A glutamate on a helix of the target, a bacterial S-adenosylmethionine decarboxylase proenzyme, was the busiest residue at this site. Five side chains of the starting nanobody gathered around it: two leucines, two arginines and a tyrosine. Everything here was computed, so the effects on binding are estimates drawn from modelled structures, and none has been tested at the bench.

The target sequence: MLTEAPPEYRRIVHNGEKHYGQHMMVTALGCNEALLSIEKLYDFLQNCADEIDMVRYGPPIVARFGKGHETGCSGVQLIETSQISFHTNDNHRDIYLDVFSCKPYEEATVYRVIETFFSPSSITSEMVYRK

The starting nanobody, 119 residues long: QVQLVESGGGVVQPGRSLRLSCAASGFTFDFLLMGWYRQAPGKQRELVAYIRVDDGKTRYADSVKGRFTISRDNSKNTMYLQMNSLKPEDTAVYYCARLGKGPGSKDYWGQGTQVTVSS

Structure prediction before any mutation:
């Protein structure tokens, strides 16, 4: 299906300035047992992309790293407008999530997906608008 | 039909307080989160605070911690935002929302109430 005109290069407006991308950095601590599962982390990436209305490109990659108390996972889901990625720590059950897209998305939705999958005891974030 | 209606907005001087209310009407569907979000002129909508419905745990944006308090009265199907020590940077349209539990769930947003903090 043909699309309309291509999107502008800098289409995200914040504080009266146009930006290329919207980058949300999330720290969620004390997550539930789903955080320990590669299958659940894989599903989380797909669900997060879909819920923020992004078009996924290929399947997620999720891999386990580290030894002992440093064991955790890294994951990435490519989306047509950039990517979603994370790193986790099994022992503390925390996730450090990055959502970067040149297409706008709702911060509220990202929080909801994290709460749905991981029910963290603590969650904070920062939004950066990148030129 | 579910409706969310915000009230309590207005114009106030810095340092003063306001209390916002969000009344829900209609049938209640399953929700994961209920909360307040705001959008200042020229900015994207951002989190203010929310309650996790199942256990009542609350979350706050860093910019409002210690000044704002979210609460609910389930008997009145109403959510509140107590805003103390208001600053000019709190000026925004404030929206209440009830967000669904997962894919296929509906999210509901109010139409917004204006809060203006100026001297």
């Amino acid at each position: 299906m043909l699309t309309e005109a291509p999107p502008e290069y800098r289409r995200i407006v914040h504080n009266g300035e146009k930006h290329y991308g919207q980058h949300m950095m999330v720290t969620a601590l004390g997550c539930n047992e789903a955080l320990l599962s590669i299958e659940k982390l894989y599903d989380f990436l797909q669900n997060c992309a879909d819920e923020i209305d992004m078009v996924r490109y290929g399947p997620p990659i999720v891999a386990r790293f580290g030894k002992g108390h440093e064991t955790g996972c890294s994951g990435v889901q490519l989306i047509e407008t950039s990517q979603i990625s994370f790193h986790t720590n099994d022992n503390h059950r925390d996730i450090y999530l990055d959502v970067f897209s040149c297409k706008p998305y709702e911060e509220a939705t990202v929080y909801r997906v994290i709460e749905t999958f991981f029910s963290p005891s603590s969650i904070t974030s920062e939004m950066v608008y990148r030129k | 039909q579910v409706q969310l209606v915000e009230s309590g907005g207005g114009v106030v001087q810095p340092g003063r307080s306001l209390r916002l209310s969000c009344a829900a009407s209609g049938f209640t569907f399953d929700f994961l989160l209920m909360g307040w979000y705001r959008q200042a002129p020229g900015k994207q909508r951002e989190l203010v605070a929310y309650i996790r419905v199942d256990d009542g745990k609350t979350r706050y944006a860093d910019s409002v911690k210690g000044r704002f308090t979210i609460s609910r009265d389930n008997s009145k199907n109403t959510m509140y935002l107590q805003m103390n020590s208001l600053k000019p940077e709190d000026t925004a349209v404030y929206y209440c929302a009830r967000l669904g539990k997962g894919p296929g769930s509906k999210d509901y947003w109010g139409q917004g109430t204006q809060v203006t903090v100026s001297s």

Numbering runs sequentially along each chain, without an antibody scheme. The glutamate was the target's E115, which shared its helix with A108, Y111, R112 and T116. All three of the binder's CDR loops touched this helix, as did part of its framework. Each candidate carried one mutation, made on the best design so far, the incumbent, and was compared with it.

The first candidate, K101W, came back with predicted affinity sharply down. In the incumbent, K101 of CDR3 hydrogen-bonded to the target's T116 through its backbone. Tryptophan has the same backbone atoms, but its bulky ring may have disturbed the loop that presented them. The candidate could not be placed reliably on the target.

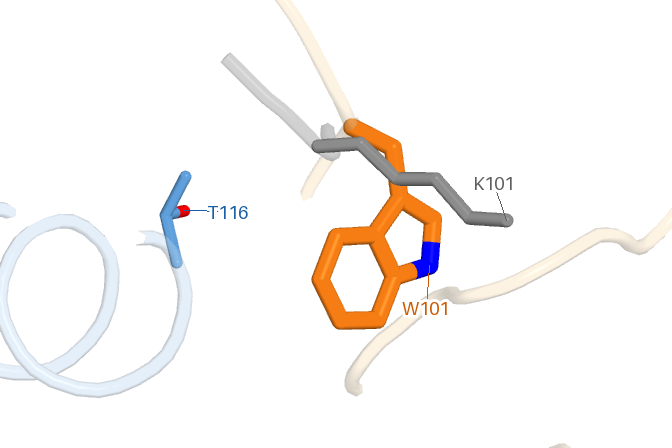
K101W laid onto the incumbent's pose, with the old side chain in gray, the new one in orange and the target's T116 in blue. Here and below, any dashes link polar atoms that lie close in one sampled model; only those that persist from model to model count as bonds in the text.

Per the model, R52Q probably lowered affinity a great deal. The CDR2 arginine had formed a salt bridge with the target's E115, rested against S119 and hydrogen-bonded to the backbone of P120. Glutamine is shorter and uncharged, which may be why no convincing complex emerged.

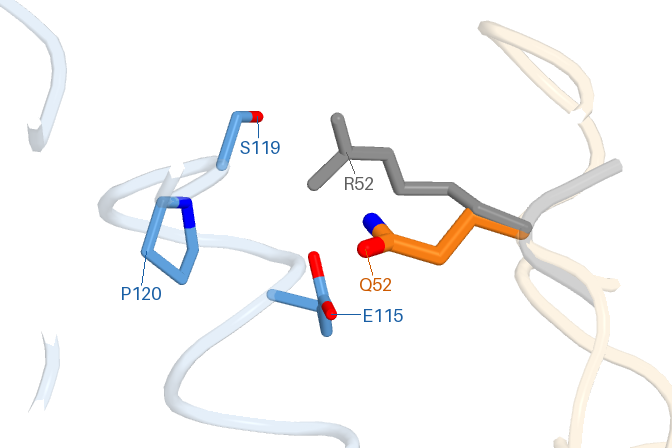
R52Q overlaid on the incumbent's pose, beside target residues E115, S119 and P120.

Next came L32Q, and expected affinity worsened badly. L32, in CDR1, had lain against the target's E115 and T116. A polar amide may have been a poor substitute for that hydrocarbon surface, though the glutamine's own contacts were too uncertain to read.

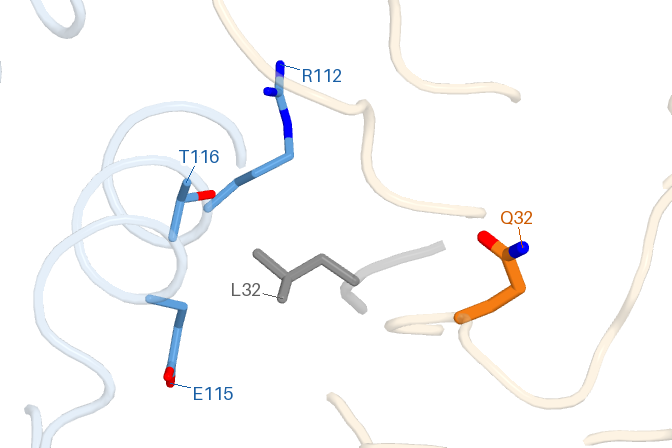
L32Q superimposed on the incumbent's pose, with target residues R112, E115 and T116.

With L32K, predicted affinity went up. Lysine kept the leucine's packing against the target's E115 and T116 and added a hydrogen bond to the backbone of E115. Its long carbon chain plausibly stood in for leucine better than glutamine could, while still offering a polar tip. This candidate became the incumbent.

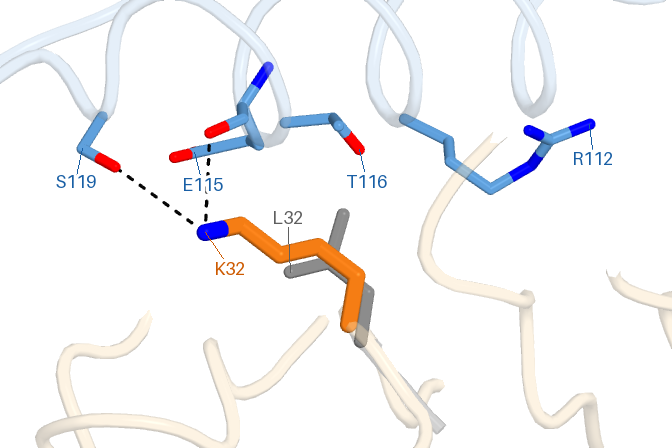
L32K among target residues R112, E115, T116 and S119.

The model suggested that R52G cost much of the affinity. In the new incumbent, R52 paired with the target's E115, touched S119 and hydrogen-bonded to the backbones of both S119 and P120. Glycine has no side chain to do any of that, and the nanobody's position became uncertain.

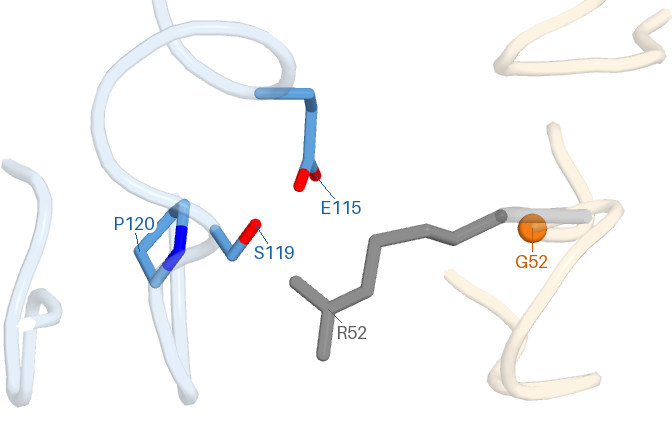
R52G laid onto the incumbent's pose, near target residues E115, S119 and P120.

L33R followed, leaving computed affinity far worse. The CDR1 leucine had nestled against the target's R112 and E115. An arginine might in principle pair with the glutamate, but it would also bring bulk and positive charge close to R112. No dependable binding arrangement was found.

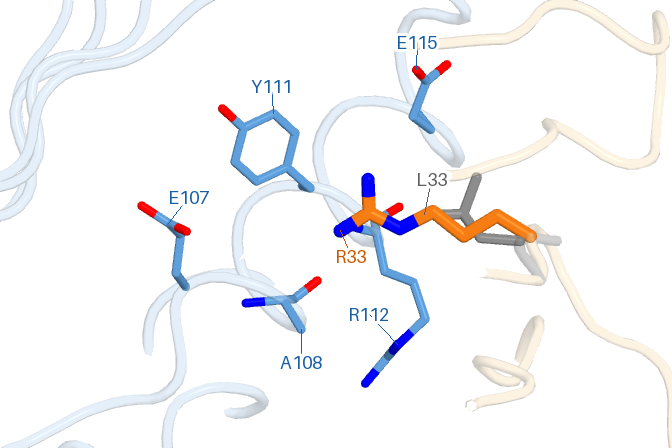
L33R overlaid on the incumbent's pose, with target residues E107, A108, Y111, R112 and E115.

R52Y registered a steep drop in predicted affinity. Tyrosine can donate a hydrogen bond, but its rigid, neutral ring seems ill suited to replacing an arginine that linked the target's E115 to the backbone of the following loop. The model could not settle on a complex.

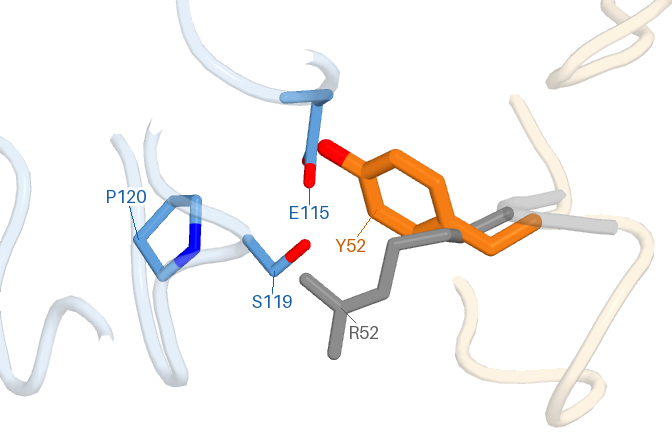
R52Y set onto the incumbent's pose, beside target residues E115, S119 and P120.

According to the model, L33F likely weakened binding severely. Phenylalanine kept the position hydrophobic, yet it gave no trustworthy fit. The leucine's place against the target's R112 and E115 may therefore depend on size and shape as well as on a nonpolar surface.

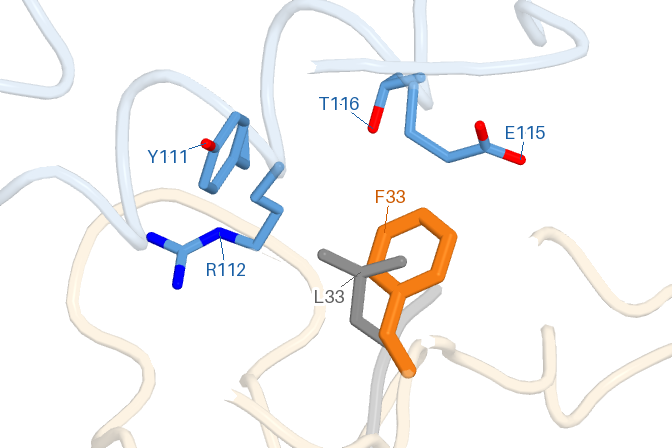
L33F with target residues Y111, R112, E115 and T116.

For K57Y, expected affinity worsened greatly. The CDR2 lysine had only grazed the target's S121, whereas tyrosine hydrogen-bonded to that residue's backbone. Elsewhere, however, the binder's R52 lost both its packing and its hydrogen bond with the target's S119, and the binder's K43 lost its packing against the target's N15. Those losses may have outweighed the new bond, a reason to look beyond the mutated residue.

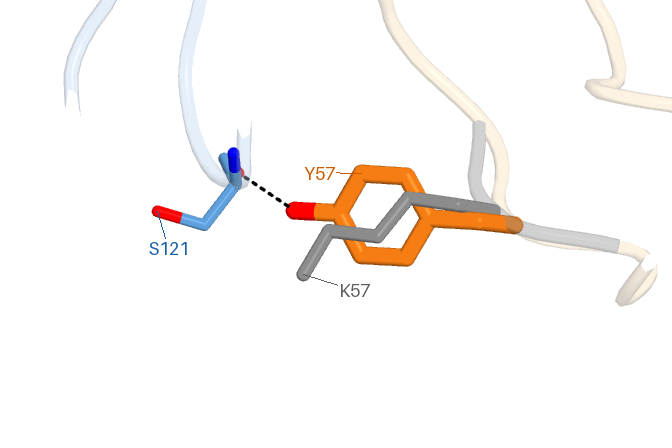
K57Y next to the target's S121.

Y50I sent predicted affinity far down. Y50, in CDR2, had pressed against the target's Y111 and E115 while hydrogen-bonding to the glutamate. Isoleucine offers neither a broad ring nor a hydroxyl, and the candidate had no well-defined position on the target.

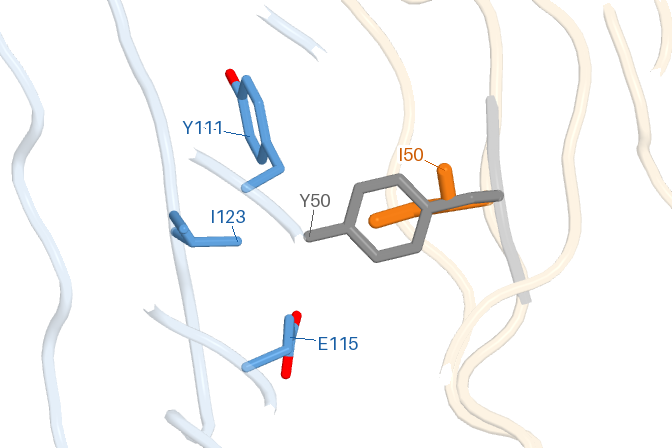
Y50I laid onto the incumbent's pose, with target residues Y111, E115 and I123.

By the model's estimate, Y50L also cut affinity heavily. Leucine branches farther from the backbone than isoleucine, but the complex was again unresolved. Aliphatic packing alone apparently could not replace what tyrosine did at the target's Y111 and E115.

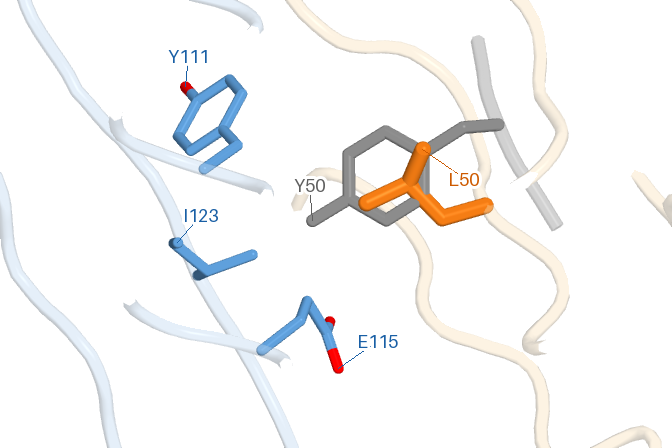
L50 and Y50 in the Y50L mutation, beside target residues Y111, E115 and I123.

Then came L33N, with computed affinity much reduced. Asparagine is close to leucine in size, but its amide is costly to remove from water. That probably suited the snug contact with the target's R112 and E115 poorly, although there was no reliable structure to confirm it.

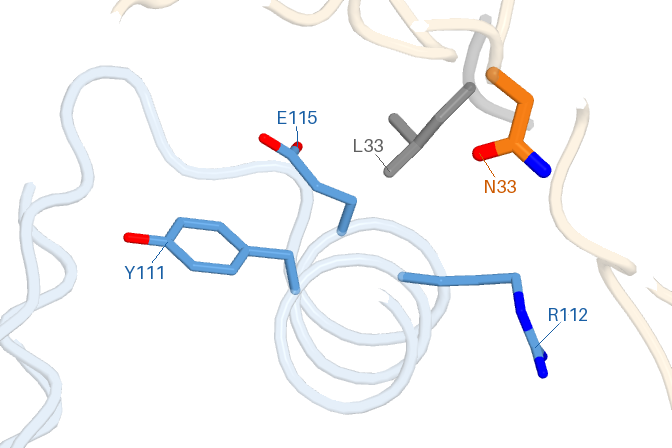
L33N superimposed on the incumbent's pose, near target residues Y111, R112 and E115.

D107Y returned a large fall in predicted affinity. The binder's D107, in CDR3, had formed a salt bridge with the target's R112. Tyrosine removed the negative charge and added a large ring, and either change could explain why the model failed to seat the nanobody with confidence.

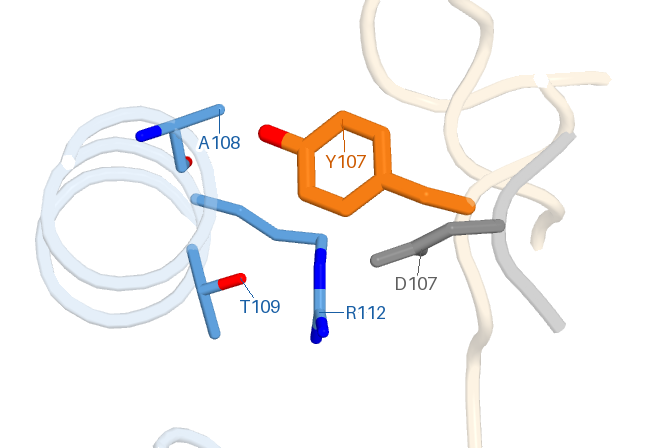
D107Y overlaid on the incumbent's pose, with target residues A108, T109 and R112.

In the model's view, L33T probably made binding much weaker. Threonine is short, partly polar and branched near the backbone, so it may not have covered the target's R112 and E115 as leucine had. Like arginine, phenylalanine and asparagine at this position, it left the binding geometry in doubt.

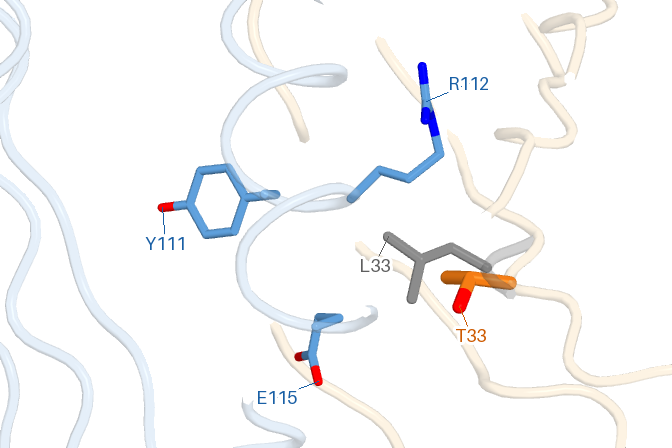
L33T set onto the incumbent's pose, beside target residues Y111, R112 and E115.

Next came R59T, and expected affinity improved greatly. The CDR2 arginine had made a salt bridge with the target's E115, hydrogen-bonded to the backbones of P120 and S121, and leaned on I123. Threonine kept only the I123 contact, while the binder's K57 now packed against the target's S121.

The contacts alone do not explain so large a gain. Perhaps the binder's R52 and R59 had been crowding and repelling each other around the same glutamate, and a compact, neutral side chain relieved the strain. This candidate, carrying L32K+R59T, became the incumbent.

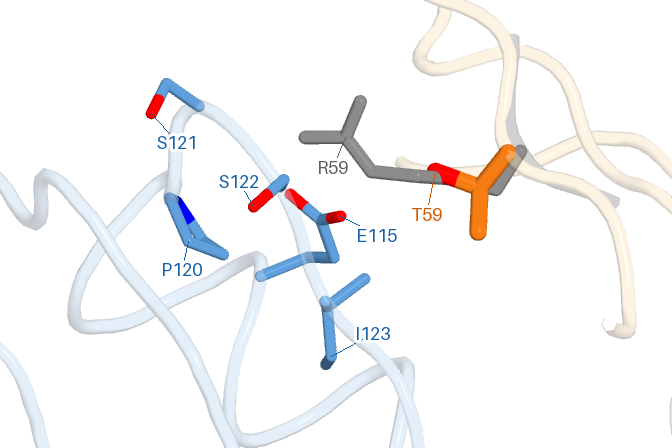
R59T with target residues E115, P120, S121, S122 and I123.

Y50E came back with predicted affinity steeply down. It traded the ring that had rested on the target's Y111 for a carboxylate, which would be expected to repel the tyrosine's former hydrogen-bond partner, E115. No credible complex was obtained.

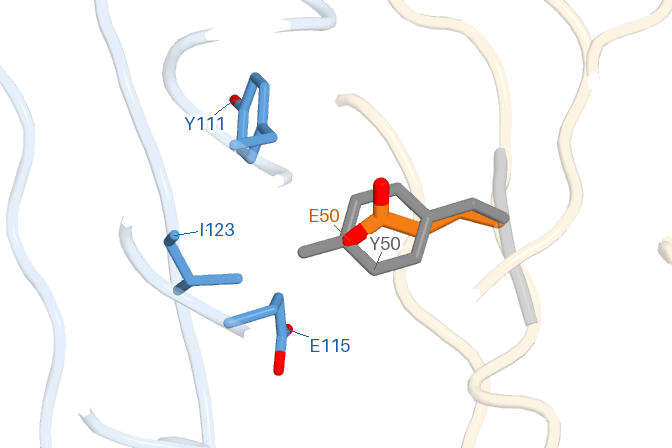
Y50E laid onto the incumbent's pose, near target residues Y111, E115 and I123.

Per the model, D107F probably lowered affinity by a wide margin. Phenylalanine, like tyrosine earlier, could not supply the aspartate's salt bridge to the target's R112, and it too left the nanobody without a clear placement. Since both replacements were aromatic, the effects of charge and size could not be separated.

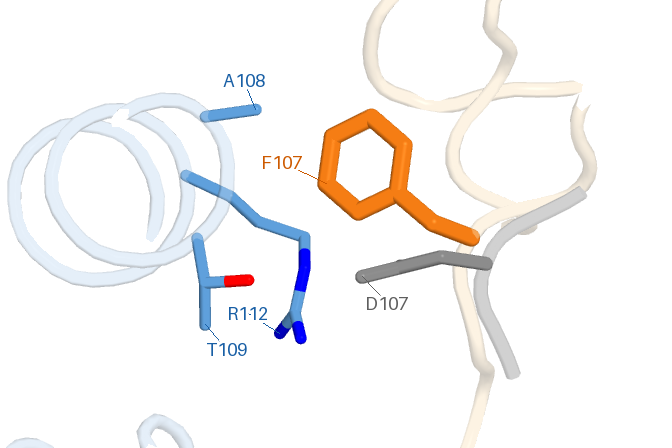
D107F overlaid on the incumbent's pose, with target residues A108, T109 and R112.

With R52I, computed affinity worsened drastically. Isoleucine has no charge for the target's E115 and no side-chain donor for the backbones of S119 and P120. The modelled complex was unreliable, as it had been with glutamine, glycine and tyrosine, suggesting that this position needed arginine's mix of reach, charge and hydrogen bonding.

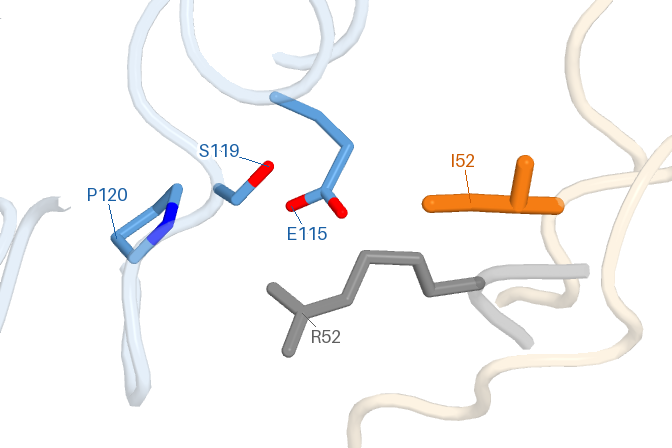
R52I beside target residues E115, S119 and P120.

The best design overall was L32K+R59T. It was predicted to bind far better than the starting nanobody, and its interface was modelled with confidence.

Its sequence: QVQLVESGGGVVQPGRSLRLSCAASGFTFDFKLMGWYRQAPGKQRELVAYIRVDDGKTTYADSVKGRFTISRDNSKNTMYLQMNSLKPEDTAVYYCARLGKGPGSKDYWGQGTQVTVSS

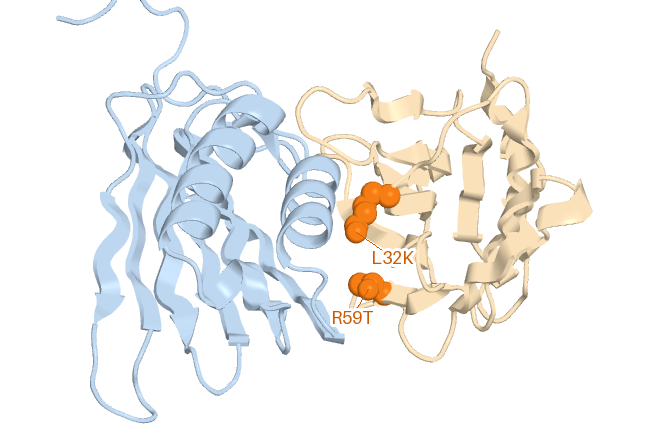
The whole final complex, with the target in pale blue, the binder in pale orange and the L32K+R59T side chains as orange spheres.

The predictions favor a binder that holds the target's helix at E115 and R112. On the binder, that means a tyrosine at 50 to cover the target's Y111 and hydrogen-bond to E115, and an arginine at 52 to tie E115 to the neighboring loop. It also means a leucine at 33 against R112 and E115, and an aspartate at 107 to pair with R112. Framework contacts, such as the binder's R45 with the target's E106 and the binder's Y37 and W109 with the target's A108, persisted but were never probed.

Around that core, the predictions favor lysine at binder position 32, where it can both pack and reach the target's backbone, and a compact threonine at 59 against the target's I123. They argue against stripping the charge from binder positions 52 or 107, replacing the ring at 50 with an aliphatic or acidic group, and making 33 bulkier or more polar. Glutamine at 32, tyrosine at 57 and tryptophan at 101 were also disfavored. They also caution against judging a mutation by its own polar contacts, since K57Y gained one and lost predicted affinity, while R59T gave up several and brought the largest predicted gain.